Replacements in a minibinder against a DUF4326 domain

The target is a DUF4326 domain-containing protein from a Nitrospinota bacterium, and the sequence used may be just one domain of it.

Target sequence: MDTTVVNLNDYLEEQGSGFLVRIDRMTKWGNPFRIGQDGDRDAVIEKYRRWLWKKIRNEEVDLYQLADLQGCDLGCHCHPLPCHGDVLARAAEWAARYLDGMPKEVGRGELGYALPEFNHPLA

Starting minibinder, 90 residues: QAPRIKGMSDEETEVYLFRLIEEILQKAFFDPDFTEEDREEIIERVYEKLEEAGGVVSPEATEEFIYKRVKNQVLRVRREKAEEAAEAAQ

Predicted structure:
């Protein structure tokens, strides 16, 4: 079962859908960058991606909570327009794979897996 | 609210979900190092994820969802225990 982004308005009208998790601004998964104030749609999505990556790298994100988004329908107000949910869905899939493959004897400061959605090496 | 399963009452769904979580934990992720408290915590946390989700789902989709959530909680507990053992050995 894949991690998908859905629009909360359409989801409420589509009975029989999968497991819904809200990712809007009322949740910790929301995009803190606002279209207009922080740039256009593409700019705020890229700001979200960098912001999330920084938190992951700094161990400020509970990776088990991020991995728990795998296989859910991530509810936002923007889909099908591009939004931060696209970034979050990929991060959730990454986190699930990372945790499943993480050796117990490798230190946590050695994030030894490449981060395919992020362009910076881990320090 | 926990997800609804077609053809089940809310009470039937709750019983079904708890039994399914426990069955998966015991059959797919049995770990002799888990205490009863560890198992209870995993079950509670997985059920909380079901309550955060919603919608009307099939039994097949529910099993896959629960399996993934149980796996994540099992991995968390195993790593916590390994860290405790490593600290005790230092």
């Amino acid at each position: 079962m894949d991690t998908t982004v859905v629009n909360l308005n359409d989801y409420l009208e589509e009975q029989g859908s999968g497991f819904l998790v809200r990712i809007d601004r009322m949740t910790k998964w929301g995009n803190p960058f606002r279209i207009g104030q922080d740039g256009d749609r593409d700019a705020v999505i890229e700001k979200y991606r960098r912001w999330l990556w920084k938190k992951i790298r700094n161990e400020e994100v509970d990776l088990y909570q991020l991995a728990d988004l795998q296989g859910c329908d991530l509810g936002c107000h923007c889909h099908p327009l591009p939004c931060h949910g696209d970034v979050l869905a990929r991060a959730a899939e990454w986190a699930a794979r990372y945790l499943d493959g993480m050796p117990k004897e490798v230190g946590r400061g050695e994030l030894g897996y490449a981060l395919p959605e992020f362009n910076h090496p881990l320090a | 609210q926990a997800p609804r399963i077609k053809g089940m009452s809310d009470e039937e769904t709750e019983v079904y979900l708890f039994r399914l979580i426990e069955e998966i934990l015991q059959k797919a992720f049995f770990d002799p190092d888990f205490t009863e408290e560890d198992r209870e915590e995993i079950i509670e946390r997985v059920y909380e994820k079901l309550e955060e989700a919603g919608g009307v789902v099939s039994p097949e989709a529910t099993e896959e969802f629960i399996y993934k959530r149980v796996k994540n909680q099992v991995l968390r507990v195993r790593r916590e225990k390994a860290e405790e053992a490593a600290e005790a050995a230092q």

The site combines loops and helices. In the starting model, the target loop carrying G18 and F19 meets the binder loop that leads into helix 3. That helix runs past target M1, Q70 and C72, then along a more acidic stretch that includes D62, Y64, D68 and D100. All structures and changes in binding described here are computational predictions, and none has been checked by measurement. Each round modifies the best design so far, called the parent.

Round 1. In the V57->A variant, the bond with the target is predicted to be stronger than in the parent. Binder position 57 lies in the loop before helix 3, and alanine touches target G18 and F19 just as valine did. With the partners unchanged, a reasonable inference is that a lone methyl group lets the two loops sit together more comfortably than a branched side chain does. A57 is carried forward.

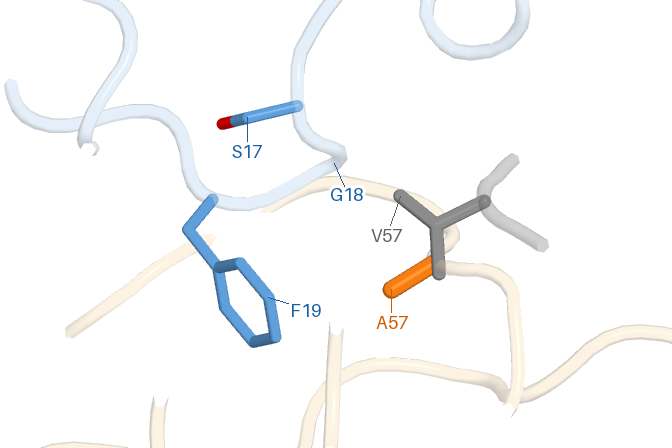
V57->A beside target S17, G18 and F19, with the old side chain in gray, the new one in orange and target residues in blue. Here and below, any dashes link polar atoms that lie close in one sampled model; a bond that most other predictions lack is treated as absent in the text.

Round 2. For the A57->L variant, predicted binding deteriorates sharply. Leucine still reaches target F19 but loses G18. The backbone hydrogen bond between binder G54 and target L20 also goes, as do the contact of binder V56 with target E13 and a hydrogen bond from binder R79 to the target L99 backbone. The larger side chain seems to prop the loops apart, and the parent keeps its alanine.

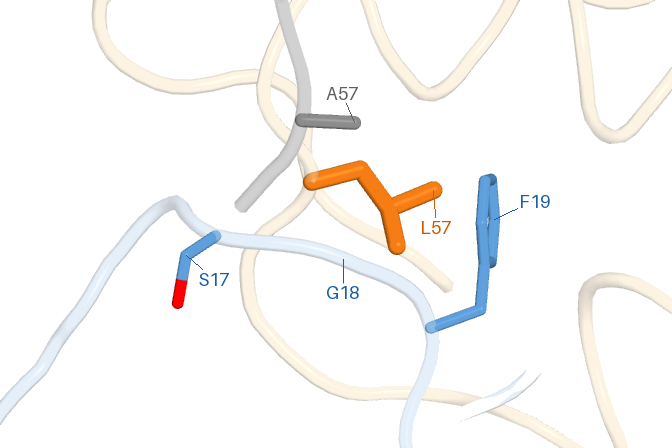
A57->L with target S17, G18 and F19.

Round 3. The R76->I variant is expected to lose much of its affinity for the target. On binder helix 3, R76 lies against target Y64 and forms a salt bridge with target D62. Isoleucine retains the aromatic contact but has no charge to offer the aspartate. New polar contacts appear elsewhere, including a salt bridge from binder D31 to target K104, while the binder loop loses its hold on target G18 and L20. The whole binder may have shifted, and R76 stays.

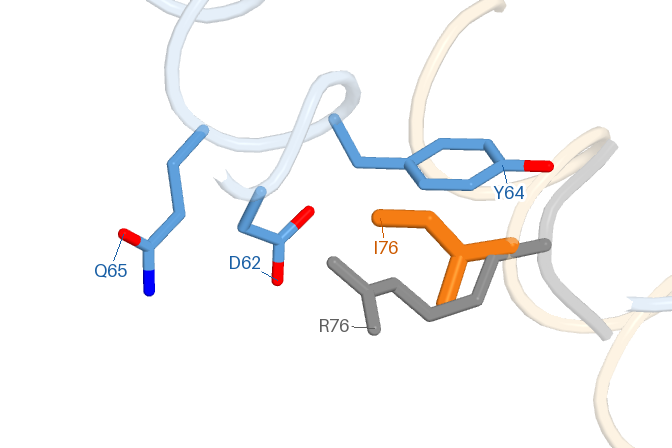
R76->I with target D62, Y64 and Q65.

Round 4. In the V56->K/N72->R variant, the modelled bond is far weaker than in the parent. In the binder loop, K56 keeps valine's contact with target E13 and adds backbone hydrogen bonds to E13 and target G18. On helix 3, R72 gives up asparagine's hydrogen bond to target D68 and reaches target A67, Q70 and D100 instead. Its salt bridge to D100 coincides with the loss of the one from binder K71, so the two may compete. Neither replacement can be blamed separately, and both are dropped.

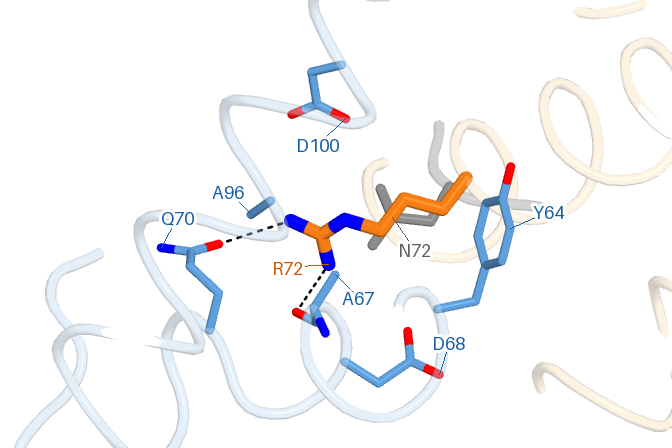
N72->R with target Y64, A67, D68, Q70 and D100.

Round 5. For the F65->M variant, computed binding improves. Binder F65, on helix 3, sits among target M1, F19 and C72, and methionine keeps these neighbours while adding target G71. Its flexible, unbranched chain probably follows this surface better than a rigid ring. The gain comes even though binder K49 loses its salt bridge to target D68 and binder R69 its hydrogen bond to the target Q70 backbone. M65 joins A57 in the parent.

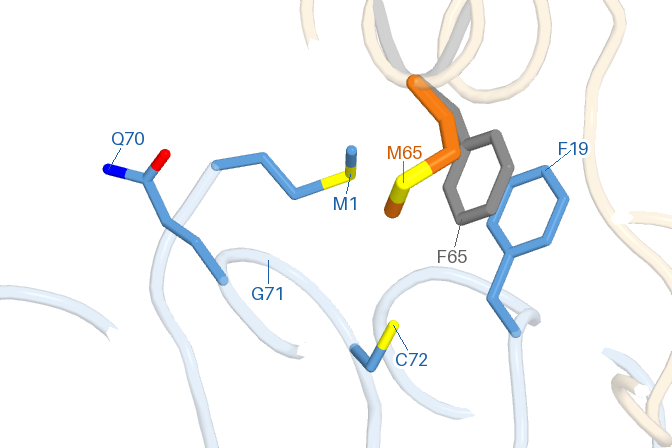
F65->M among target M1, F19, Q70, G71 and C72.

Round 6. The R4->D/T62->V variant is predicted to lose a great deal of affinity, and the model cannot place it reliably on the target. In the parent, binder R4, in the N-terminal loop, pairs with target E13, and binder T62 on helix 3 touches target F19. Aspartate would put like charges together, while valine would keep threonine's shape but remove its hydroxyl. Either could matter, and the pair is discarded.

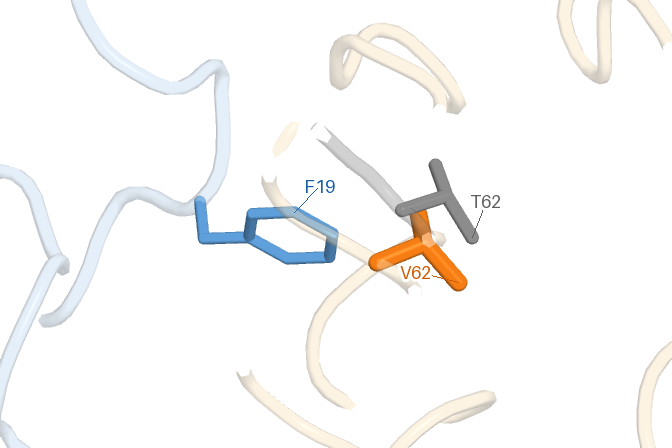
T62->V near target F19, laid onto the parent's pose.

Round 7. In the V56->P/R79->I variant, the bond is predicted to be far weaker, again without a dependable docked structure. The parent's V56 touches target E13 and E14 and makes a backbone hydrogen bond with target G18. Proline has no amide hydrogen and restricts the backbone, so it could disturb that pairing. Isoleucine shortens binder R79, which reaches from helix 3 to target M102 and L111. The two effects cannot be separated, and neither replacement is kept.

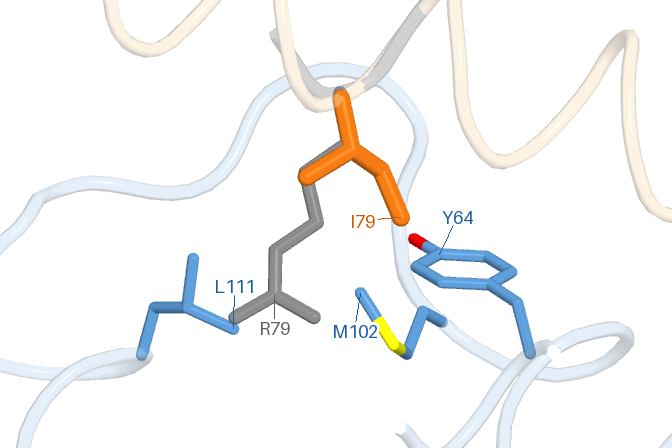
R79->I near target Y64, M102 and L111, laid onto the parent's pose.

Round 8. For the G54->S variant, modelled binding deteriorates, though less drastically. This binder loop position keeps its backbone hydrogen bond to target L20, but the nearby one between binder V56 and target G18 disappears. Binder T62 also leaves target F19, and new contacts, such as binder P3 with F19, do not make up the difference. Glycine may permit a loop conformation that serine strains, so G54 remains.

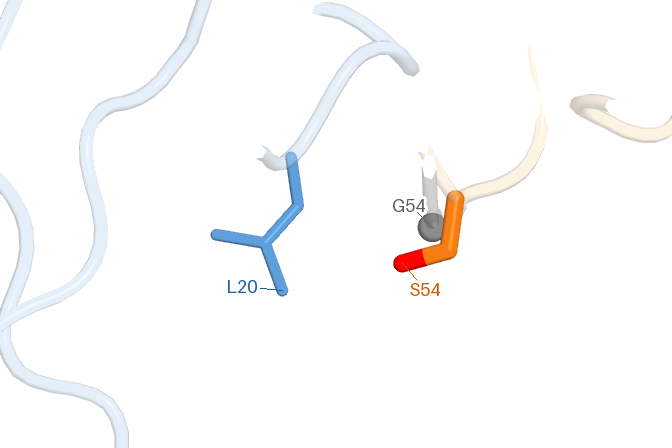
G54->S beside target L20.

Round 9. The R79->H variant is expected to keep roughly the affinity of the parent. Histidine preserves the contact with target M102 and trades target L111 for target Y64, which it both touches and hydrogen-bonds. Elsewhere, binder R78 gains target K104, while binder T62 and K68 lose target F19 and Q70, respectively. This part of helix 3 apparently tolerates another way of meeting the target, but with no clear advantage the parent retains R79.

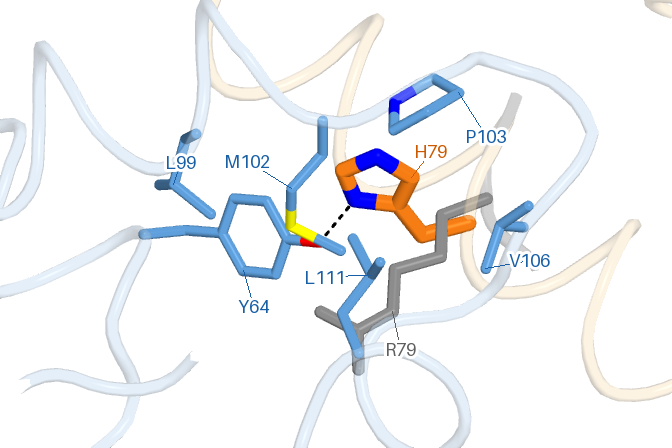
R79->H with target Y64, M102 and L111.

Round 10. In the M65->L variant, the computed bond is much weaker than in the parent. Leucine still meets target M1 and F19 but no longer reaches target G71 or C72, and binder L50 loses F19. Both phenylalanine and methionine reached C72, which suggests that this position needs length as well as hydrophobicity. M65 is retained.

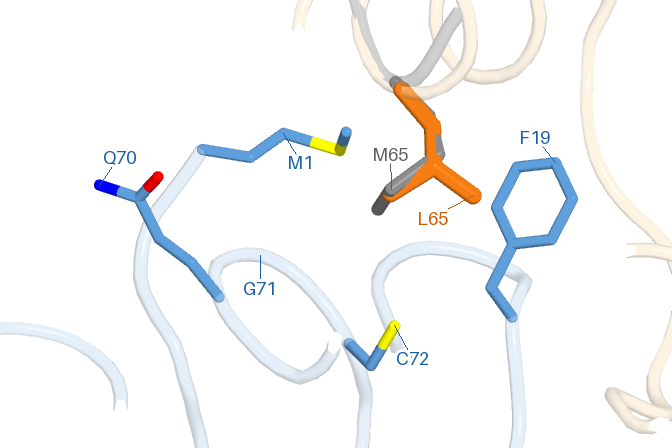
M65->L among target M1, F19, G71 and C72.

Round 11. For the A57->R variant, predicted binding falls off severely, and no trustworthy arrangement of the complex emerges. A long, charged side chain would have to fit where the binder's alanine nestles against target G18 and F19. Taken with valine and leucine, this points to very limited room at position 57, and alanine stays.

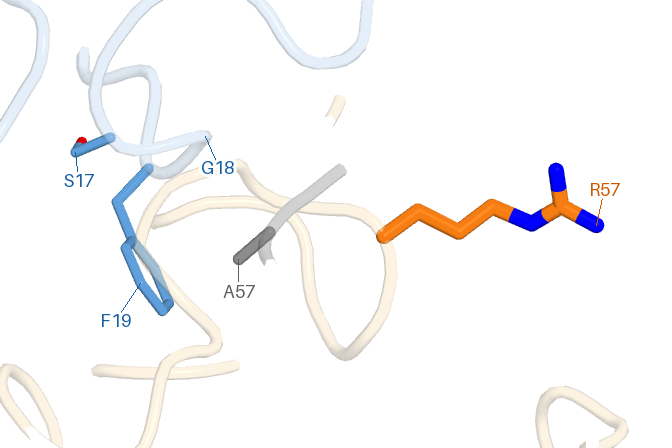
A57->R near target S17, G18 and F19, laid onto the parent's pose.

Round 12. The A61->R variant is expected to lose affinity heavily. Binder A61, early in helix 3, only grazes target M1, S17 and F19. Arginine engages them fully and hydrogen-bonds to the backbone of target S17 and G71. However, binder V56 loses its backbone bond to target G18, binder T62 loses F19, and binder K6 loses target E14. The added bulk probably makes its own contacts at the expense of the surrounding fit, so it is not kept.

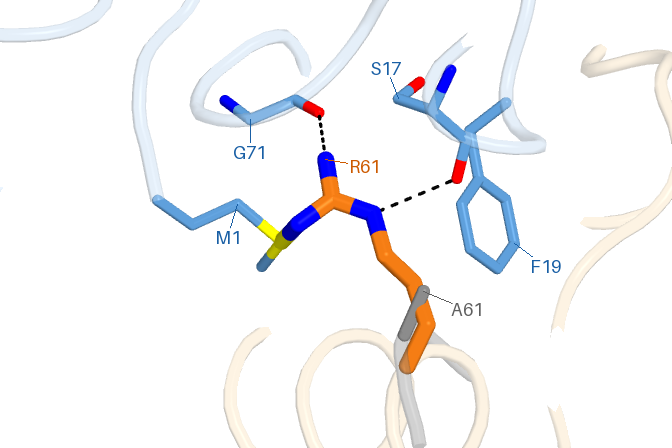
A61->R with target M1, S17, F19 and G71.

Round 13. In the R76->W variant, the predicted bond is far weaker than in the parent. Tryptophan lies against target Y64, as the binder's arginine does. Binder R79 gains a hydrogen bond to Y64, but binder R4, K6 and K68 lose target E13, E14 and Q70, respectively. The parent's model here shows no salt bridge from R76 to target D62, so the local contacts do not explain the drop. Still, both hydrophobic replacements fare badly, suggesting that a flexible cation suits this acidic neighbourhood, and R76 remains.

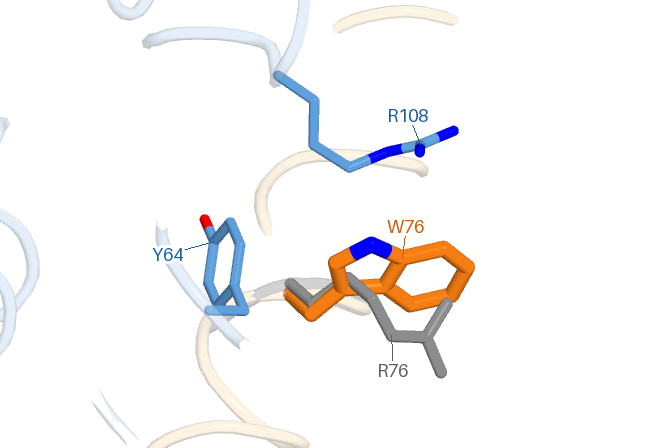
R76->W with target Y64 and R108.

Round 14. For the L75->A variant, computed binding deteriorates greatly. Leucine extends from binder helix 3 to target L99, whereas alanine loses that contact and only brushes target Y64. Binder K71 also stops resting against target D100, although binder K68 gains a hydrogen bond to target Q70. The leucine pair likely provides a hydrophobic anchor amid the charged residues, and L75 is kept.

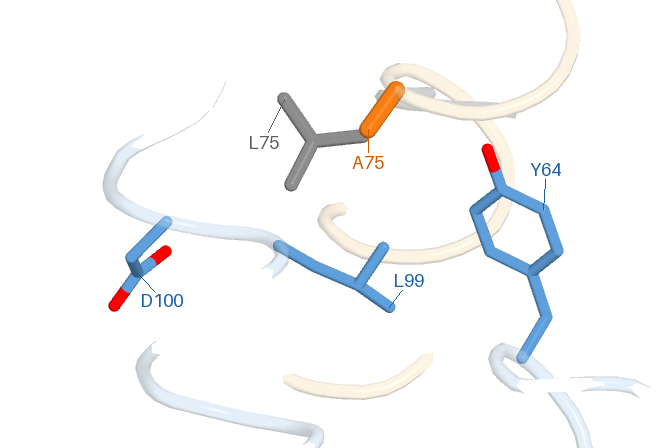
L75->A with target Y64, L99 and D100.

Round 15. The K68->L/Q73->H variant is predicted to gain substantial affinity. Both positions are on binder helix 3. L68 exchanges lysine's hydrogen bond to the target M1 backbone for nonpolar contact with M1, and still touches target Q70. H73 just skims target D68, where glutamine had no consistent partner. Binder K49, A61 and R69 gain contacts with target D68, S17 and the A67 backbone, respectively, while binder R4 and K6 lose contacts with target E13 and E14. Leucine plausibly extends the hydrophobic patch around binder M65, but neither replacement is tested alone. Both enter the parent.

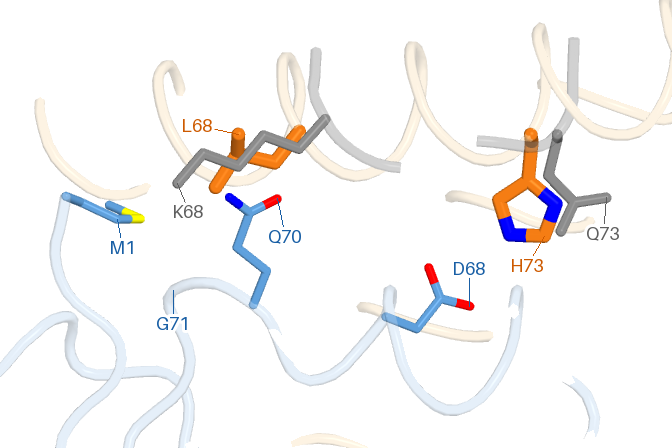
K68->L/Q73->H with target M1, D68, Q70 and G71.

Round 16. In the E64->F variant, the bond is expected to be far weaker, and the model finds no convincing placement for the binder. In the parent, E64 on helix 3 rests against target M1. A ring might crowd the target's N-terminus or forfeit a favorable attraction to its amino group, but there is no reliable structure to settle this. E64 stays.

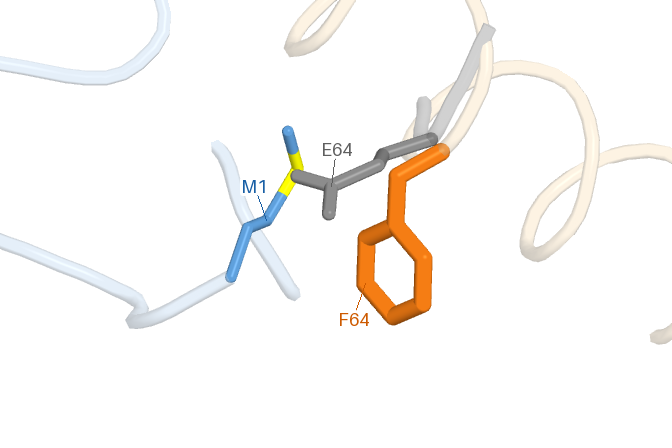
E64->F near target M1, laid onto the parent's pose.

Round 17. For the L68->F/R79->N variant, modelled binding deteriorates steeply. Binder F68 loses target M1 and hardly reaches target Q70, while binder N79 maintains arginine's contact with target M102. The contacts that binder K49, A61 and R69 gained in round 15 disappear. This hints that the ring fits poorly at 68, although a cost from asparagine cannot be excluded. Both replacements are dropped.

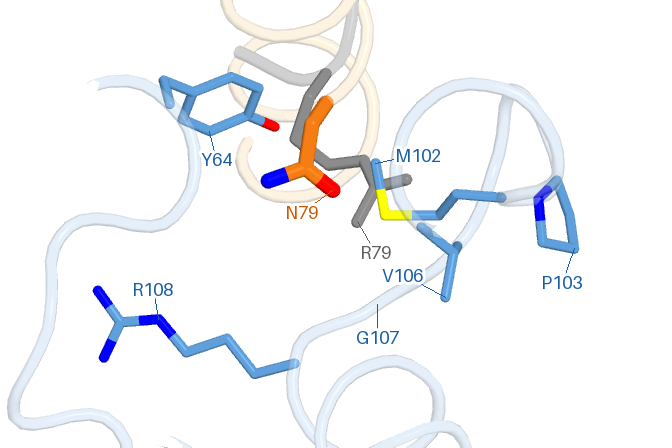
R79->N with target Y64, M102 and the adjoining loop.

Round 18. The A61->L variant is predicted to lose much of the parent's affinity, and its position on the target is left uncertain. Binder A61 now sits directly against target S17. Since leucine and arginine both do badly despite their different chemistry, size is the likeliest problem, and alanine is retained.

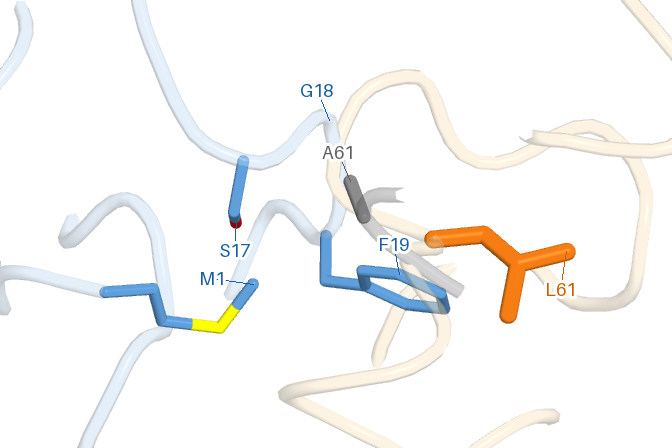
A61->L near target M1, S17, G18 and F19, laid onto the parent's pose.

The best design overall comes from round 15 and carries V57->A/F65->M/K68->L/Q73->H. Its predicted binding is far better than that of the starting design, and its interface is modelled with confidence.

Final sequence: QAPRIKGMSDEETEVYLFRLIEEILQKAFFDPDFTEEDREEIIERVYEKLEEAGGVASPEATEEMIYLRVKNHVLRVRREKAEEAAEAAQ

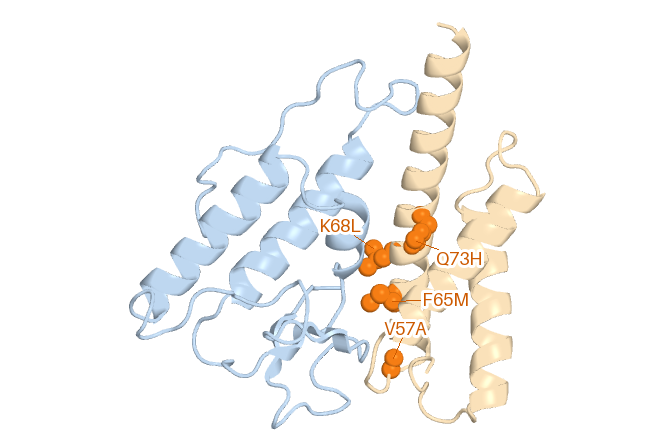
The final complex, with the target in pale blue, the binder in pale orange and side chains that differ from the start as orange spheres.

The predictions favor a close approach to the target segment from S17 to L20. That means glycine at binder 54, alanine at 57 and 61, and a loop whose backbone can pair with target L20 and G18 through positions 54 and 56. Beside it, target M1, F19, G71 and C72 are best served by a long, flexible hydrophobic residue at binder 65, with methionine ahead of phenylalanine and well ahead of leucine. Leucine at binder 68, against target M1 and Q70, is favored in combination with histidine at 73.

Further along helix 3, the best model matches the target's acids with polar partners: binder R69 and N72 at target D68, binder K71 at target D100, and binder R76 at target D62 and Y64. Binder L75 supplies hydrophobic contact with target L99, and position 79 accepts arginine or histidine. The predictions argue against bulk at binder 57 or 61, serine at 54, phenylalanine at 64, shortening L75 and making R76 hydrophobic. They also warn against adding contacts at one position when doing so loosens the fit around target G18 and F19.